The site on this target, a t-SNARE coiled-coil homology domain-containing protein from Picrophilus oshimae, poses a problem of mixed chemistry. Its helices display a long stretch of nonpolar side chains, bordered by acidic residues and a few lysines. A binder has to cover the greasy surface while leaving those charges either wet or paired.

Target sequence: MSVRTDIENLKKQKEILEDFISKLNDAMEDAVTSINDKTDDLELNDDDEQILTEVSLLSEAVEVDMMHLLRDLEELVQGMDDMDKKFKLSK

The starting design is a 63-residue minibinder: SMTLREKLILFYYLLVRIDKKLDGEDPEEEVIDPEGVSDEEFAEILEELIRVARRVARKVKAR

The predicted pose of the binder on its target:
């Protein structure tokens, strides 16, 4: 199996992961935003407010982590492409 | 400092709790140990997470 084939497979896996992360970010943001926009319509007690705060903070932290994951994956793919070109590891 | 895996697991359970409250339930507080979740369980959580988040959003918008 060639280095070029490995790079191509990694690019495909990156695309699959990007699509999943995009759908997940959209769904999480929609849920959190909807809850925050409708807080007056929700009958909230102190426990509910704490849960919503935790969900909002966690959603933000997750989104940042996923952005970093995608950045790291892109850097890996680019690094492999650069090494392949520099050393002509595949034809 | 929690890993992304642990954050996603906790986020899922918090959304499930909100989803139940939107249905008029009063779910008990559940202590979740994210480190006790297997890879198979995590895969199931990820498949469900998008559906639960969309369901919560729909229920909130309908109110």
């Amino acid at each position: 199996m060639s280095v070029r084939t490995d790079i191509e497979n990694l690019k495909k896996q990156k695309e699959i992961l990007e699509d999943f992360i995009s759908k997940l970010n959209d769904a999480m943001e929609d849920a959190v935003t909807s809850i925050n926009d409708k807080t007056d319509d929700l009958e909230l007690n102190d426990d509910d407010e704490q849960i919503l705060t935790e969900v909002s903070l966690l959603s933000e932290a997750v989104e940042v982590d996923m952005m970093h994951l995608l950045r790291d994956l892109e850097e890996l793919v680019q690094g492999m492409d650069d090494m392949d070109k520099k050393f002509k590891l595949s034809k | 400092s929690m890993t992304l895996r642990e954050k996603l697991i906790l986020f899922y359970y918090l959304l499930v709790r909100i989803d139940k409250k939107l249905d008029g339930e009063d779910p008990e507080e559940e202590v979740i140990d994210p480190e006790g979740v297997s890879d198979e369980e995590f895969a199931e959580i990820l498949e469900e997470l998008i559906r639960v988040a969309r369901r919560v959003a729909r229920k909130v918008k309908a109110r």

All structures and binding outcomes here come from computation, and none has been measured.

At the start, the binder's first helix lays L4, L8, F11, L14 and I18 mainly along the target stretch from I51 to M66, while binder K7 and K21 form salt bridges with target D65 and D48. The second helix covers the target from F20 to K38, with binder K61 pairing with target D30. Each round edits the baseline, meaning the best design so far.

## Round 1: K61→R

K61→R leaves predicted binding about the same. Near the end of the second helix, arginine keeps the salt bridge to target D30 and hydrogen-bonds to target S34, which lysine only rested against. The pose shifts, and binder K7 trades target D65 for E54 as its partner. The edit is not kept.

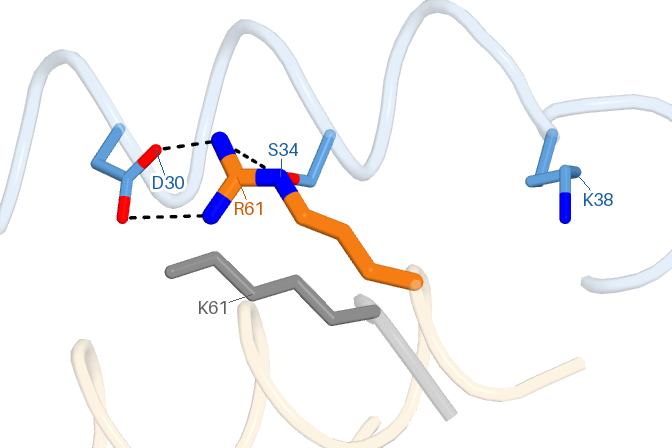
K61→R beside target D30, S34 and K38, with the old side chain gray, the new one orange and target residues blue. The close-ups each come from a single predicted structure, whose polar contacts are dashed; the text follows the consensus of the predictions, so the two can differ.

## Round 2: E6→A

With E6→A, the modelled interaction is essentially unchanged. Neither side chain at this first-helix position makes lasting contact with the target, which probably explains why the charge is dispensable. The baseline stands.

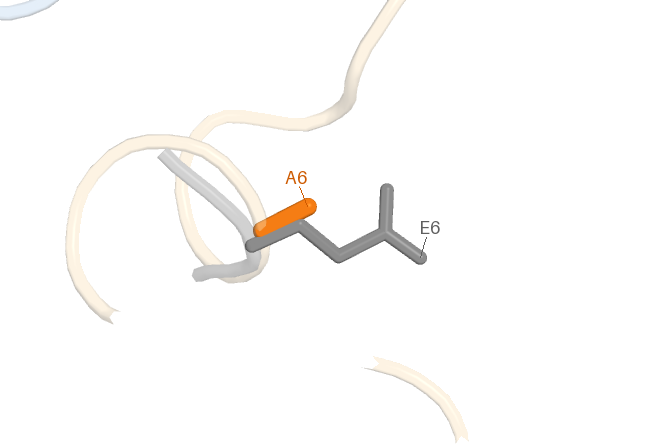
E6→A, with no target residue near enough to be drawn.

## Round 3: A53→M

A53→M makes little difference to predicted binding. In the middle of the second helix, alanine touches target A27, and methionine also reaches target L24 and M28. The wider nonpolar contact brings no evident gain, so alanine stays.

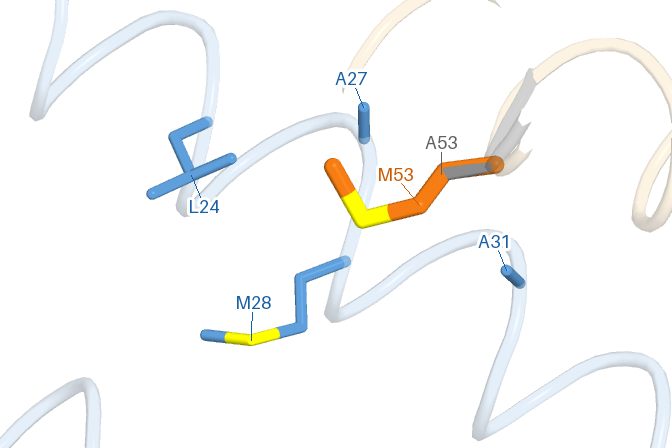
A53→M with target L24, A27, M28 and A31.

## Round 4: I18→Q

After I18→Q, the modelled interaction holds about level. Isoleucine on the first helix sits against target I51 and L52, whereas glutamine only grazes target L42, E43, L44 and D48. The binder shifts and finds new contacts near its N-terminus, which may offset what it loses. The edit is set aside.

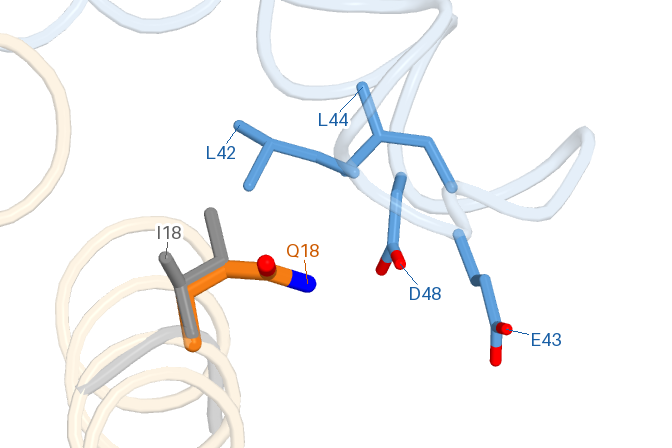
I18→Q near target L42, E43, L44 and D48, with the old binder laid onto the new pose.

## Round 5: K7→W/I18→W

The pair K7→W/I18→W is predicted to diminish binding. Binder K7 lies along target L58, A61 and V62 and pairs with D65, but tryptophan keeps only L58. Farther along the first helix, binder W18 meets target L42 and L44 in place of I51 and L52, and binder K21 no longer rests against target D48. The lost salt bridge or poorly fitting rings could be responsible, but the effects cannot be separated. Both edits are dropped.

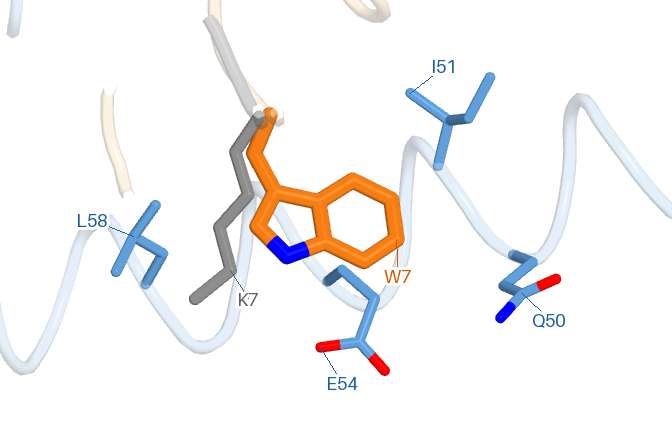
K7→W near target Q50, I51, E54 and L58, with the old binder laid onto the new pose.

## Round 6: A57→K

Predicted binding hardly moves with A57→K. Alanine on the second helix touches target D30 and A31. The new lysine forms a salt bridge with D30, while binder K61 loses its own bridge and its contact with target S34. One lysine seems simply to replace the other, and the baseline is unchanged.

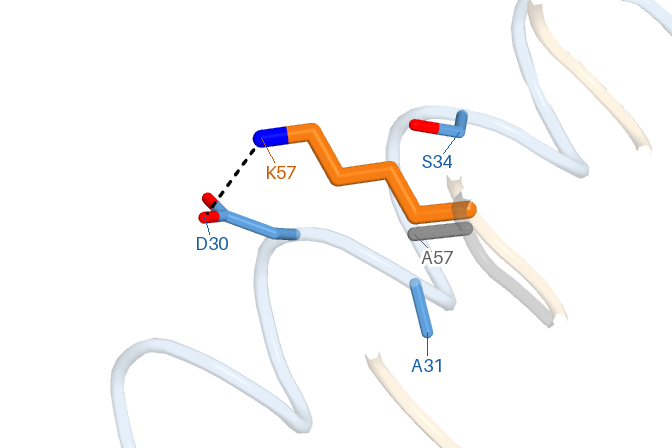
A57→K with target D30, A31 and S34.

## Round 7: K61→V

With K61→V, the modelled interaction gets weaker. Short, uncharged valine cannot pair with target D30 and only brushes target S34 and K38. Rounds 1 and 6 both preserve a positive partner for D30 at no apparent cost, which suggests that this pairing matters. Lysine stays.

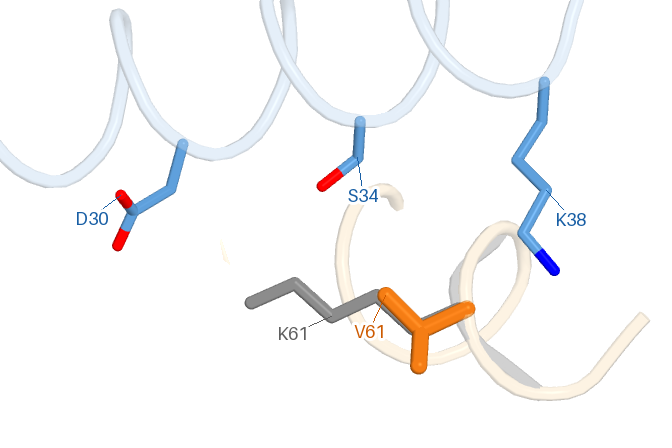
K61→V with target D30, S34 and K38.

## Round 8: I18→T

I18→T is predicted to diminish binding. The smaller, more polar threonine gives up target I51 and L52 for L42, and in the shifted pose binder K7 loses its salt bridge to target D65. Glutamine also leaves that nonpolar patch and is tolerated, so lost packing alone does not explain the result. The baseline keeps isoleucine.

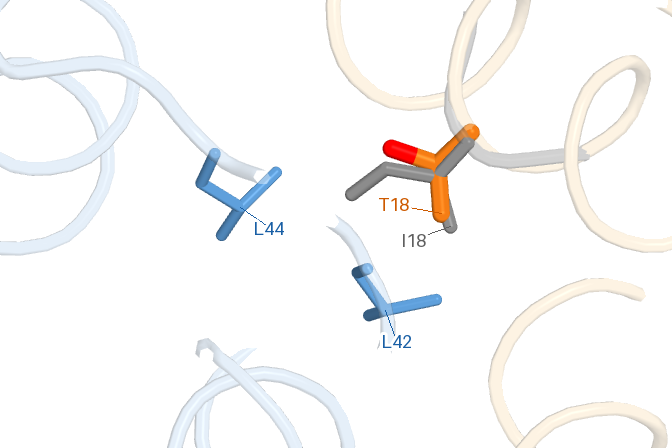
I18→T near target L42 and L44, with the old binder laid onto the new pose.

## Round 9: L14→P/A57→P

Under L14→P/A57→P, the modelled interaction weakens. Binder L14 rests on target E54 and V55, but proline scarcely reaches I51 and V55. Binder position 57 loses its hold on target D30 and A31. Proline lacks the backbone amide hydrogen that helices use for hydrogen bonding, so either helix may also be strained. Neither edit can be blamed alone, and neither is kept.

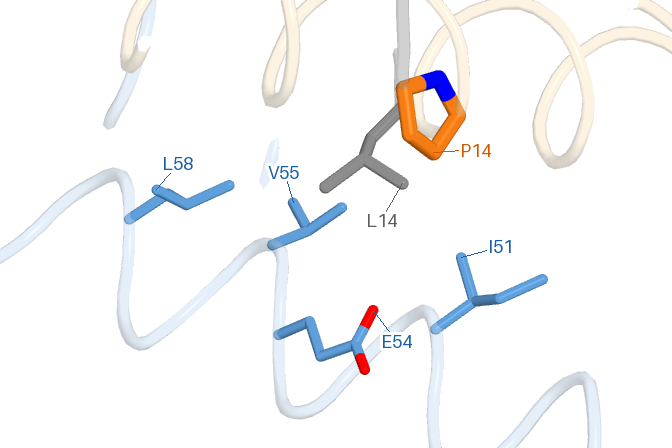
L14→P with target I51, E54, V55 and L58.

## Round 10: V60→M

V60→M is about neutral for predicted binding. Late in the second helix, methionine retains valine's contacts with target S34, I35 and K38, and adds L42 and a backbone hydrogen bond to K38. Binder K61 meanwhile slips off target S34, perhaps cancelling some of the gain. Valine remains.

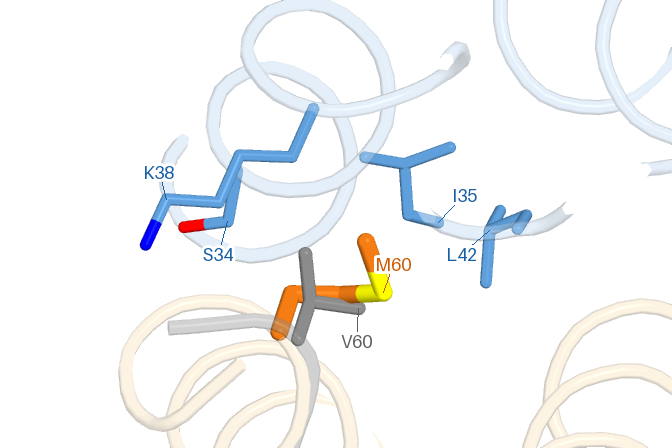
V60→M with target S34, I35, K38 and L42.

## Round 11: R54→K

The edit R54→K leaves the modelled interaction much as it is. Both side chains are positive, and both merely skim target A27 from the second helix, so little changes at the interface. The starting design is still the baseline.

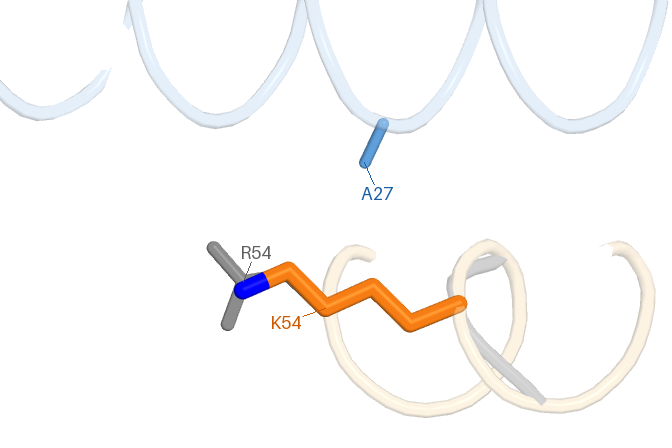
R54→K with target A27.

## Round 12: L49→I

L49→I is predicted to boost binding. Both isomers sit against target L24 from the second helix, so the contacts do not explain the gain. Isoleucine branches closer to the backbone and may fit the surface more snugly. The edit enters the baseline.

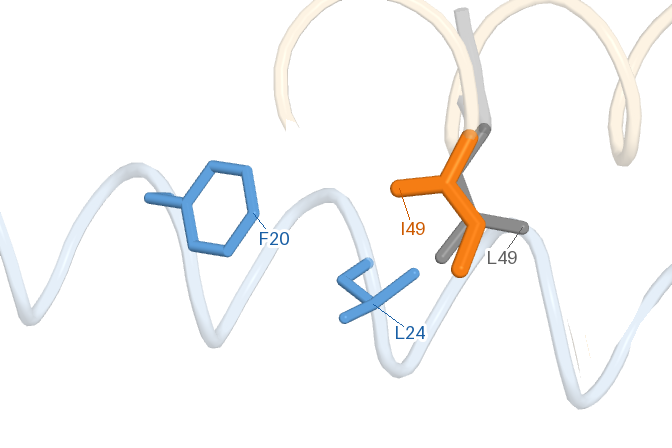
L49→I with target F20 and L24.

## Round 13: I50→R

With I50→R, the modelled interaction becomes weaker. Isoleucine on the second helix nestles against target F20, K23 and L24. Arginine loses F20, picks up A27 and brings its positive charge close to that of target K23. Repulsion and the loss of packing against the aromatic ring are both plausible costs. The edit is discarded.

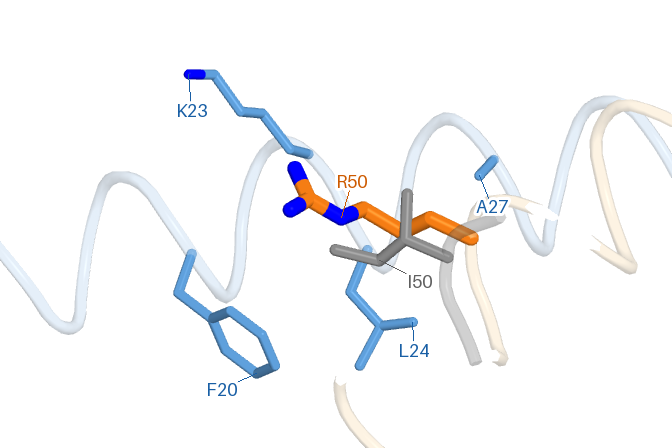
I50→R with target F20, K23, L24 and A27.

## Round 14: A53→N

A53→N makes the modelled interaction stronger. Asparagine keeps alanine's contact with target A27 and extends to M28 and A31. Methionine, tried on the earlier baseline, reaches target L24 and M28 without benefit, so a compact side chain leaning toward A31 may suit this spot. No hydrogen bond to the target appears that would explain a need for the amide. Binder N53 is carried forward with I49.

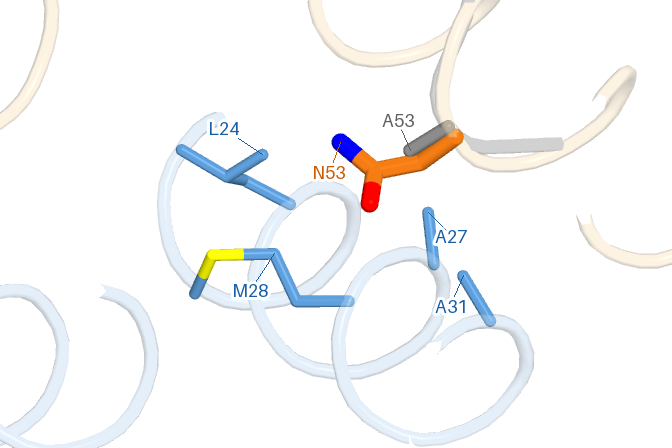
A53→N with target L24, A27, M28 and A31.

## Round 15: L8→V

L8→V is expected to diminish binding. Both residues touch target V62 from the first helix, so the contacts offer no clear cause. Valine is shorter and less inclined to form a helix, and either property could count against it. Leucine is retained.

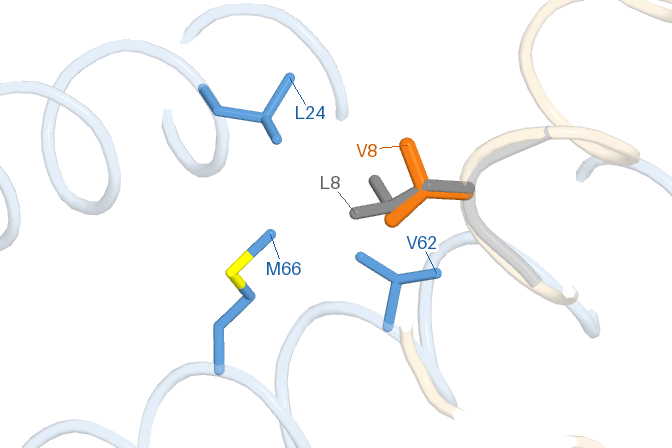
L8→V with target L24, V62 and M66.

## Round 16: L14→Y/R51→P

Together, L14→Y/R51→P are predicted to boost binding. In the current baseline, binder L14 touches target I51 and V55. Tyrosine keeps I51 and exchanges V55 for E54 and L58, while binder I18 also loses touch with target V55. A ring with a polar tip plausibly suits this border between nonpolar and acidic residues.

Binder position 51, on the second helix, has no lasting target contact before or after. Proline could still alter that helix, so tyrosine cannot take sole credit. Both edits are kept.

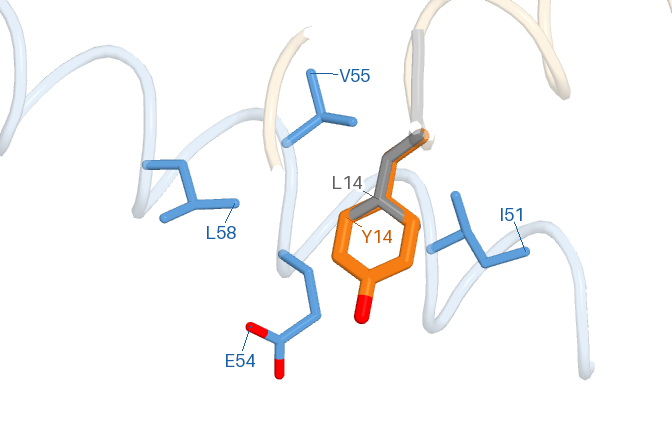
L14→Y with target I51, E54, V55 and L58.

## The resulting design

The best design overall carries L14→Y/L49→I/R51→P/A53→N: SMTLREKLILFYYYLVRIDKKLDGEDPEEEVIDPEGVSDEEFAEILEEIIPVNRRVARKVKAR

Its modelled interaction is far stronger than that of the starting design, and its interface is predicted with confidence.

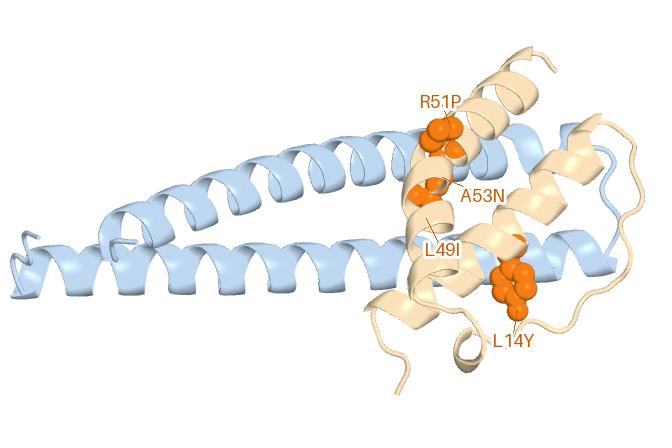
The whole final complex, with the target pale blue, the binder pale orange and the side chains that differ from the start as orange spheres.

## What this target wants

The predictions favor two helices with a largely nonpolar face. On the binder's first helix, L4 and L8 cover the area around target V62, F11 spans target M28, V55, L58 and S59, and I18 covers target I51 and L52. Leucine is preferred to valine at position 8, and tyrosine does well at 14, at least alongside P51. On the second helix, the favored residues are isoleucines at 49 and 50 against target L24, and a compact asparagine at 53. Binder V56 and V60 cover target I35.

Around this face, the modelled complex pairs binder K7, K21 and K61 with target D65, D48 and D30. The case for a positive charge is clearest at 61, where lysine and arginine both serve. The roles of binder L4, F11, K21 and V56 rest on contacts alone, since none is edited.

The predictions argue against leaving target D30 unpaired, placing arginine at binder position 50 beside target K23, or putting threonine at 18. They also disfavor paired tryptophans at binder positions 7 and 18 and paired prolines at 14 and 57. Extra contacts alone, as with methionine at 53 or 60, need not improve predicted binding.